# Shaping a helical minibinder against a Streptomyces STAS domain

The target is a STAS domain-containing protein from Streptomyces. Its binding site is a mostly helical surface edged by loops, and a 91-residue minibinder meets it with its second and third helices.

Target sequence: MGSDLNGGETMRPTFDVDVTVDPGRTVVCVTGDLDMDTCPHLAEALEALTLPGRILALDLSAVTFMDSSALNLLLAVRARAHTEDAVLELYEVPEQGLRLLDLTGARNLFALRHLPHPTDSPLSPQVSRLPPQAPARTPEHQPGSRRRAGA

Starting binder: SKNKERYKELMKLLDESKEKFDKLMEKYGIDPNYKLAKTMDYIFKMQKKTIKQLFESNEEIEDEEYEVFKEFIILFLKFALEELDKEIKNQ

This is the structural model for those sequences.
Amino acid sequence: MGSDLNGGETMRPTFDVDVTVDPGRTVVCVTGDLDMDTCPHLAEALEALTLPGRILALDLSAVTFMDSSALNLLLAVRARAHTEDAVLELYEVPEQGLRLLDLTGARNLFALRHLPHPTDSPLSPQVSRLPPQAPARTPEHQPGSRRRAGA
Amino acid sequence: SKNKERYKELMKLLDESKEKFDKLMEKYGIDPNYKLAKTMDYIFKMQKKTIKQLFESNEEIEDEEYEVFKEFIILFLKFALEELDKEIKNQ
């Protein structure tokens, strides 16, 4: 409720861009829909970044929807990163985003990752990033860490 | 010169796509200051900048990469026309 001065007025959609600058790595977390209305806002945030010599990590794990304008932006960021000698990594691209990449054959143009950036672990309670040296709670189903052996 | 031909082909495809979109907006009286028109103009300009950056390197682009950009220009025009159709129907 806080600063909602209009009462019955709907809040803006929960689109957000959060930038964290770490040594050698810039993490951009995107929340909400990436579509023609929101992509310009992400584009502006990215334009302000210094890329040379850095990894640009786009964390899309909180993205709820992507359309063709989002793909357009991703291709633009990739082209810029290439020109500026930076590395672009895409984290947690949603399934319909992957489908858009597949439609154009673009999936192989990106470094696609399935984990949050290194400072966040999906299942680790560690804030200090201690190694997961706990006694094994091995996943039993598939040939675990030897998945390629089943091929 | 292979890069030059590909650049010209992608830029021609993009220009034709924008022209088609603009003509349909004009035909159906869509206000150029409306959010849809401004947003699409921004995205077409972003596509043009992206293609220029793709070809600024002295490296030949890969065949796969060239085809991706061709397919993307086509895909985006289809998307833009669908959004325009929605706008026309909501008038």
């Amino acid at each position: 409720m806080g600063s909602d001065l209009n009462g019955g007025e709907t809040m803006r959609p929960t689109f957000d861009v959060d930038v964290t600058v770490d040594p050698g790595r810039t993490v951009v977390c995107v929340t909400g829909d990436l579509d023609m209305d929101t992509c310009p806002h992400l584009a502006e945030a990215l334009e302000a970044l210094t890329l040379p010599g850095r990894i640009l990590a786009l964390d899309l794990s909180a993205v709820t929807f992507m359309d063709s304008s989002a793909l357009n932006l991703l291709l633009a960021v990739r082209a810029r990163a290439h020109t500026e000698d930076a590395v672009l990594e895409l984290y947690e691209v949603p399934e319909q985003g992957l489908r858009l990449l597949d439609l154009t054959g673009a999936r192989n143009l990106f470094a696609l990752r399935h984990l949050p950036h290194p400072t966040d672990s999906p299942l680790s309670p560690q804030v200090s990033r201690l190694p997961p040296q706990a006694p094994a709670r091995t996943p039993e189903h598939q040939p675990g860490s030897r998945r390629r052996a089943g091929a | 010169s292979k890069n030059k031909e590909r650049y010209k082909e992608l830029m021609k495809l993009l220009d034709e796509s924008k022209e088609k979109f603009d003509k349909l907006m004009e035909k159906y009286g869509i206000d150029p200051n409306y959010k849809l028109a401004k947003t699409m103009d921004y995205i077409f300009k972003m596509q043009k900048k992206t293609i220029k950056q793709l070809f600024e390197s002295n490296e030949e682009i890969e065949d796969e990469e060239y085809e991706v950009f061709k397919e993307f220009i086509i895909l985006f025009l289809k998307f833009a026309l669908e959004e325009l159709d929605k706008e026309i129907k909501n008038q």

All structures and binding outcomes here are computed, not measured. Each round mutates the best binder so far, called the reference.

## Round 1: Thr50Glu

Binder Thr50 rests against target Ala76. Predicted binding after Thr50Glu deteriorates sharply, and no reliable pose emerges. A larger, charged side chain probably fits poorly against alanine's methyl group.

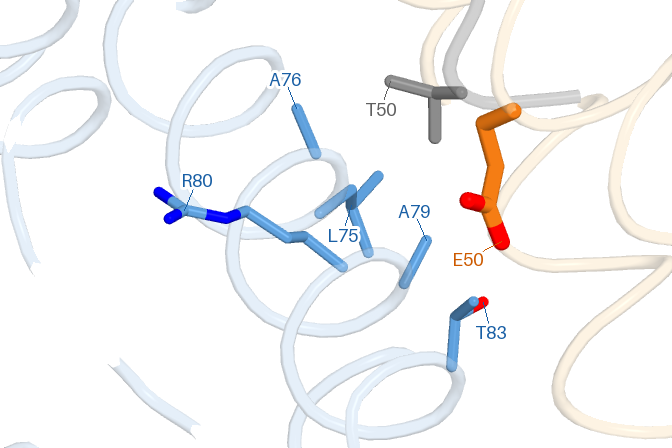
Thr50Glu overlaid on the earlier pose near target Ala76, with the old side chain gray, the new orange and target residues blue. Each close-up shows one of several predicted models, with close polar atoms joined by dashes; only those that persist from model to model count as bonds in the text.

## Round 2: Lys35Arg, Gln53Tyr and Phe72Glu

Binder Lys35 forms a salt bridge with target Asp37, Gln53 grazes the target around Ala79, and Phe72 nestles among target Leu71, Asn72, Leu75 and Thr104. Engineered into the reference, these mutations greatly loosen modelled binding, leaving the pose uncertain. Burying glutamate among leucines is a plausible cause, though not an isolated one.

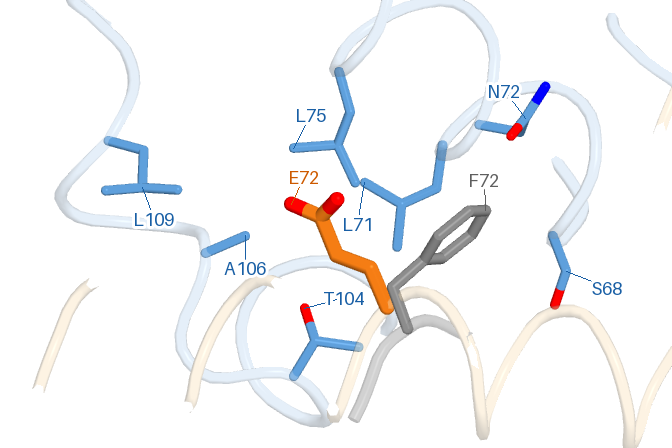
Phe72Glu overlaid on the earlier pose near target Leu71, Asn72 and Leu75.

## Round 3: Ser57Met and Glu59Met

In a binder loop, Ser57 brushes target His82, while Glu59 has no stable partner. This variant is predicted to lower affinity. The methionines reach target Thr83 and His82, respectively, and these added contacts do not explain the decline.

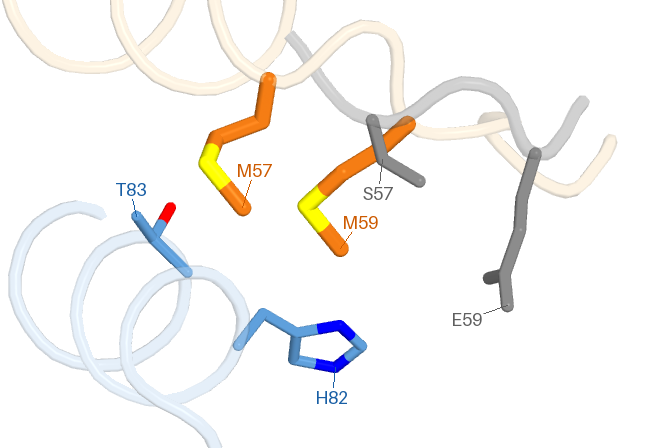
Ser57Met and Glu59Met beside target His82 and Thr83.

## Round 4: Glu56Gln, Phe69Tyr and Phe72Glu

Binder Glu56 skims target Thr83, Phe69 leans on target Leu75, and Phe72 fills its leucine-lined patch. Predicted binding deteriorates steeply, with no dependable pose. Phe72Glu, shared with round 2, is the leading suspect.

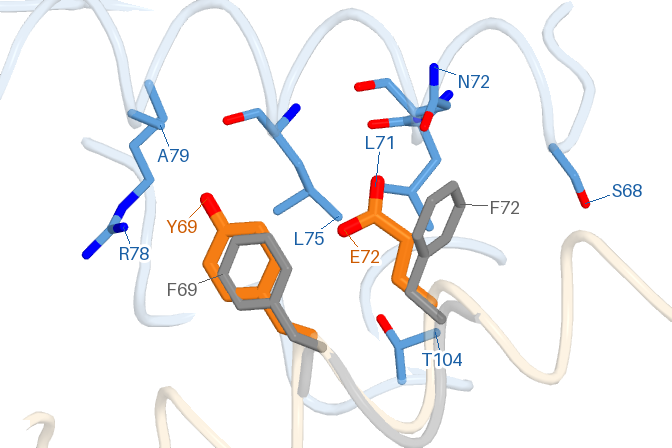
Phe72Glu and Phe69Tyr overlaid on the earlier pose near target Leu71, Leu75 and Arg78.

## Round 5: Leu77Ala

Leu77, in the binder's third helix, makes no lasting target contact. The mutation loosens modelled binding. Alanine also stays clear of the target, so the loss may reflect poorer packing within the binder.

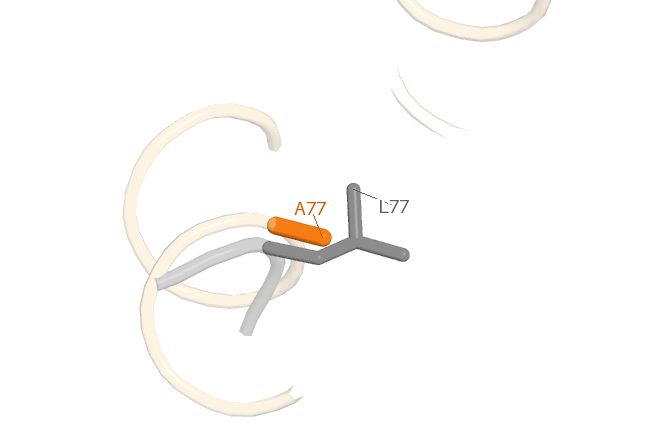
Leu77Ala, with no target residue near enough to draw.

## Round 6: Lys35Tyr, Met46Leu and Glu56Asp

Binder Lys35 pairs with target Asp37, Met46 lies across target Asn72, Leu73 and Ala76, and Glu56 grazes target Thr83. The variant is predicted to lower affinity greatly and finds no trustworthy pose. Branched leucine may fit worse than flexible methionine, but the three effects cannot be separated.

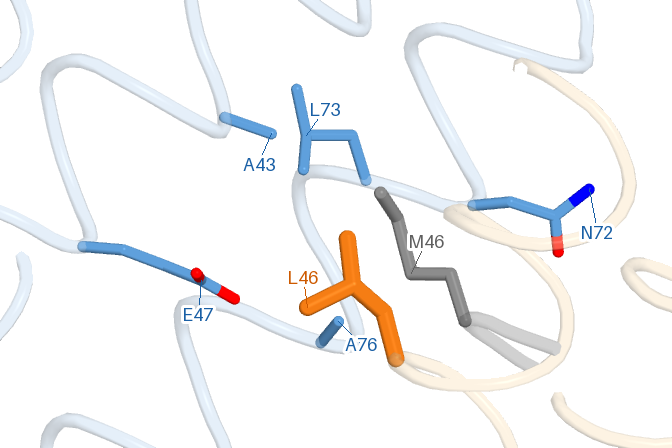
Met46Leu near target Asn72, Leu73 and Ala76.

## Round 7: Phe69Tyr

Binder Phe69 sits against target Leu75. Predicted binding after Phe69Tyr alone improves, and the variant becomes the reference. Tyrosine keeps the packing and adds hydrogen bonds to target Arg78 and the Leu75 backbone. Its hydroxyl probably supplies the gain by engaging polar groups beside a hydrophobic contact.

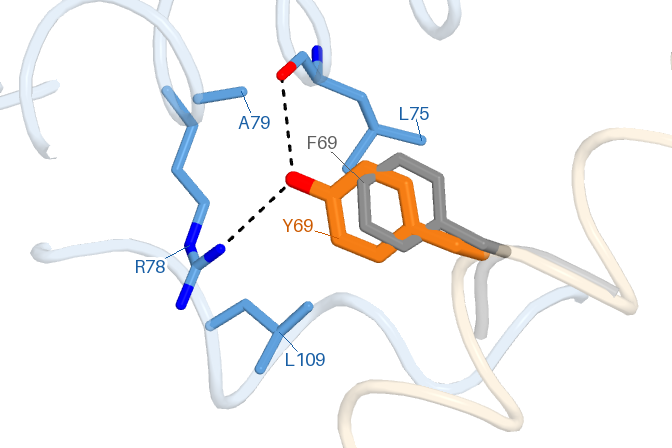
Phe69Tyr beside target Leu75 and Arg78.

## Round 8: Leu75Ile, Phe79Glu and Glu83Leu

Binder Leu75 touches target Thr104, Phe79 covers target Met36, Asp67 and Ser68, and Glu83 also meets that methionine. Together the mutations loosen modelled binding. Ile75 and Leu83 keep their partners. Glu79 hydrogen-bonds to target Ser68 but leaves Met36 and sits near the negative Asp67, so repulsion and lost packing may outweigh the new bonds.

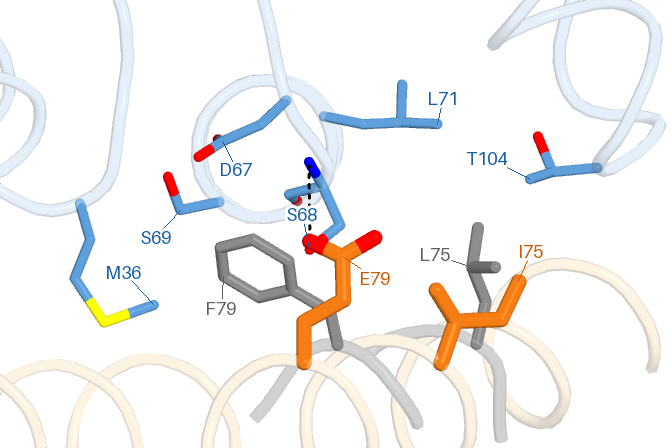
Phe79Glu and Leu75Ile near target Met36, Asp67, Ser68 and Thr104.

## Round 9: Glu65Ala and Phe72Leu

Binder Glu65 forms a salt bridge with target Arg78 and touches Leu109, while Phe72 spans the patch from target Leu71 to Thr104. The variant is predicted to lower affinity substantially. Ala65 loses the salt bridge, and Leu72 keeps the patch except for Thr104. The lost charge pair may be the greater cost.

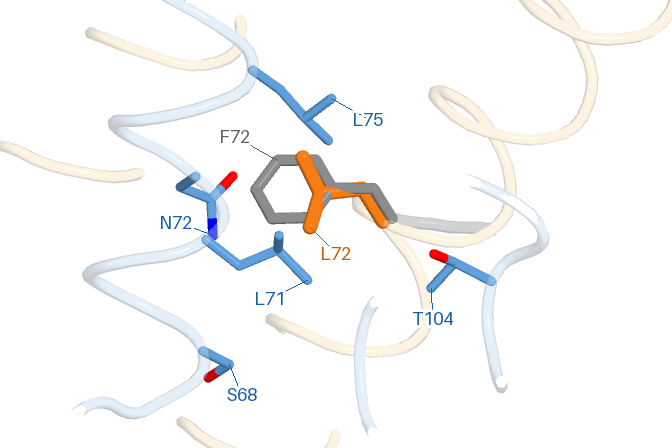
Phe72Leu among target Leu71, Asn72, Leu75 and Thr104.

## Round 10: Met40Gln

Binder Met40 presses against target Met36. Predicted binding after Met40Gln deteriorates sharply. Glutamine holds no steady contact, and distant interactions disappear too, including binder Tyr69's bond to target Arg78. The nonpolar methionine pairing may help seat the whole binder.

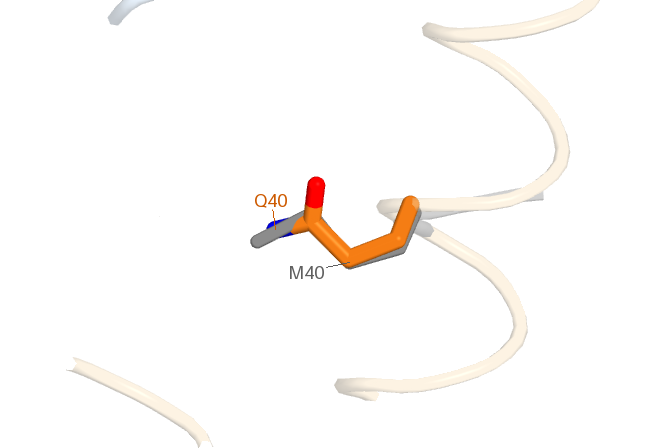
Met40Gln, with the old binder overlaid on the new pose and no target residue close enough to draw.

## Round 11: Gln53Glu

In the current reference, binder Gln53 lies against target Ala79 and Arg80, and its backbone hydrogen-bonds to target Thr83. The mutation greatly loosens modelled binding. Glutamate keeps the packing but loses that bond and forms no salt bridge with Arg80. Partly burying an unpaired charge is a likely penalty.

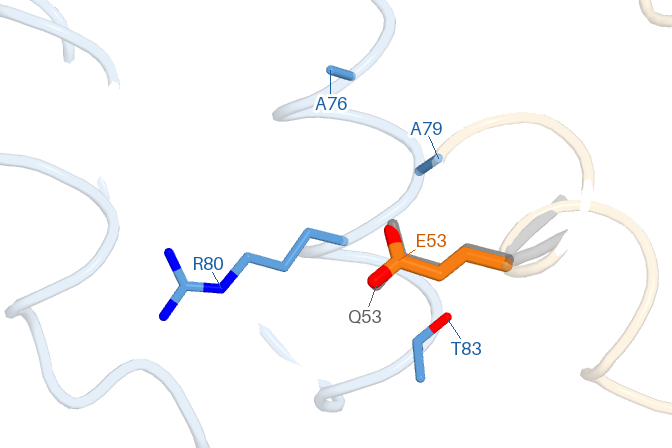
Gln53Glu near target Ala79, Arg80 and Thr83.

## Round 12: Phe72Leu and Glu83Ser

Binder Phe72 occupies the leucine-lined patch, and Glu83 contacts target Met36. This variant is predicted to preserve affinity, and the reference stands. Leu72 retains target Leu71, Asn72 and Leu75, while Ser83 only grazes Met36. A smaller hydrophobic residue seems tolerable at position 72, which points toward Glu65Ala as the trouble in round 9.

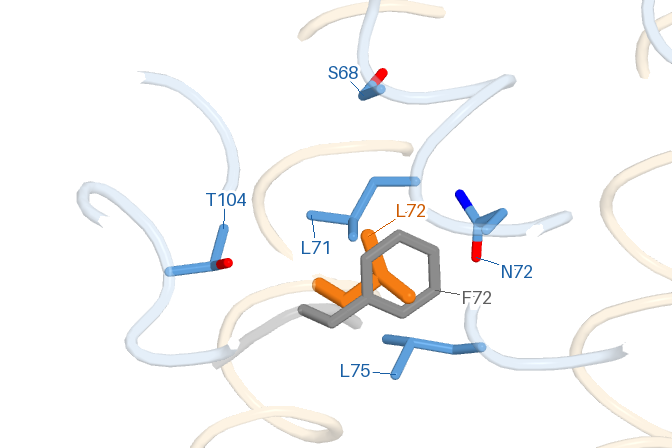
Phe72Leu beside target Leu71, Asn72 and Leu75.

## Round 13: Tyr34Thr and Tyr42Trp

Binder Tyr34, in a loop, has no regular target partner, while Tyr42 rests on target Pro40 and Ala43. Predicted binding improves, making this the new reference. Thr34 remains uninvolved, and Trp42 keeps the same partners. The broader ring may cover them better, though neither mutation is tested alone.

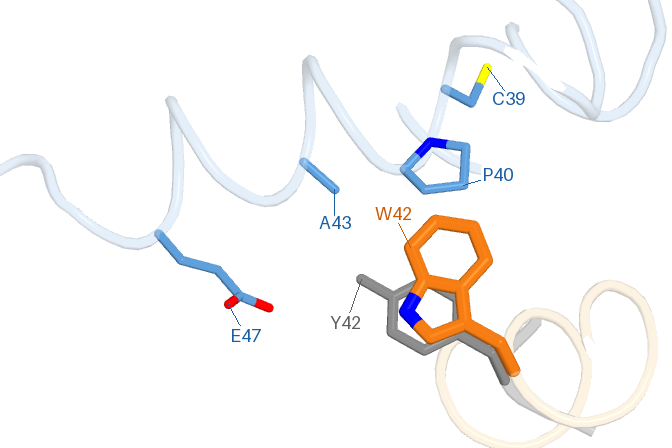
Tyr42Trp near target Cys39, Pro40 and Ala43.

## Round 14: Thr39Asn, Ile43Gln and Gln53Leu

Binder Thr39 touches target Met36, Ile43 now only skims target Ser69 and Asn72, and Gln53 meets target Ala79, Arg80 and Thr83. The mutations tighten modelled binding, and all are carried forward. Asn39 adds a hydrogen bond to the target's Met36 backbone, and Gln43 bonds to Ser69 and Asn72. Leu53 trades the Thr83 bond for packing. Matching amides to polar groups and leucine to exposed carbon surface plausibly helps, but the credit cannot be divided.

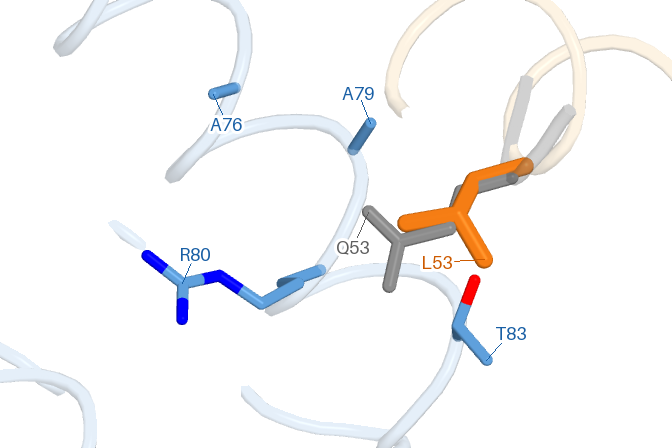
Gln53Leu against target Ala79, Arg80 and Thr83.

## Round 15: Lys35Phe, Leu53Trp and Leu75Gln

Binder Lys35 by now lacks a steady partner, Leu53 covers target Ala79, Arg80 and Thr83, and Leu75 touches target Leu103 and Thr104. The variant is predicted to preserve affinity, so the reference is unchanged. Phe35 reaches target Met36 and Asp37, and Trp53 adds target Ala76. However, Gln75 gives up Leu103 and binder Met40 leaves target Met36, so gains and losses may cancel.

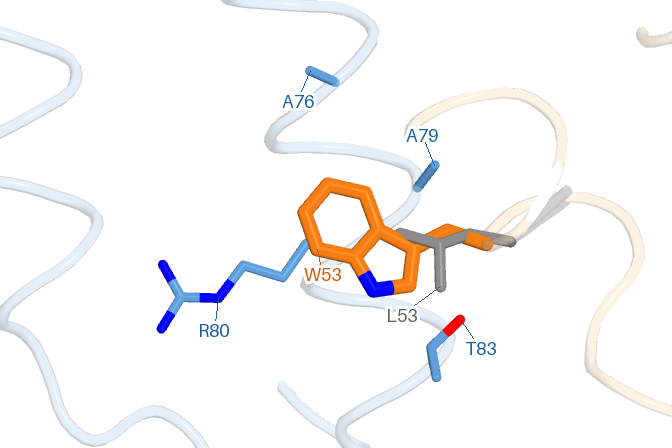
Leu53Trp near target Ala76, Ala79, Arg80 and Thr83.

## What this target wants

The best design comes from round 14 and carries Tyr34Thr, Thr39Asn, Tyr42Trp, Ile43Gln, Gln53Leu and Phe69Tyr. Its modelled interface is confident, and its predicted binding far exceeds the starting binder's.

Final binder: SKNKERYKELMKLLDESKEKFDKLMEKYGIDPNTKLAKNMDWQFKMQKKTIKLLFESNEEIEDEEYEVYKEFIILFLKFALEELDKEIKNQ

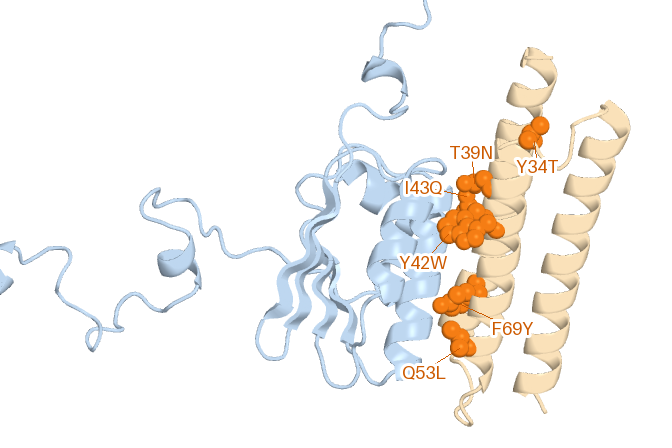
The final complex, with the target pale blue, the binder pale orange and side chains that differ from the start as orange spheres.

The predictions favor hydrophobic packing supported by well-placed polar partners. Binder Leu36, Met40 and Phe79 surround target Met36, and a large aromatic at position 42 covers target Pro40. Binder Met46 and a compact Thr50 meet target Ala76, while position 53 suits an uncharged side chain such as leucine. Binder Val68, Leu75 and a hydrophobic residue at 72 cover the surface around target Leu75 and Thr104.

Among polar contacts, the models favor binder Glu65 and Tyr69 facing target Arg78, and amides at 39 and 43 facing the target's Met36 backbone, Ser69 and Asn72. They disfavor glutamate at binder positions 50 and 53, and probably at 72 and 79, as well as a polar replacement for Met40, trimming Leu77, and placing methionines at loop positions 57 and 59.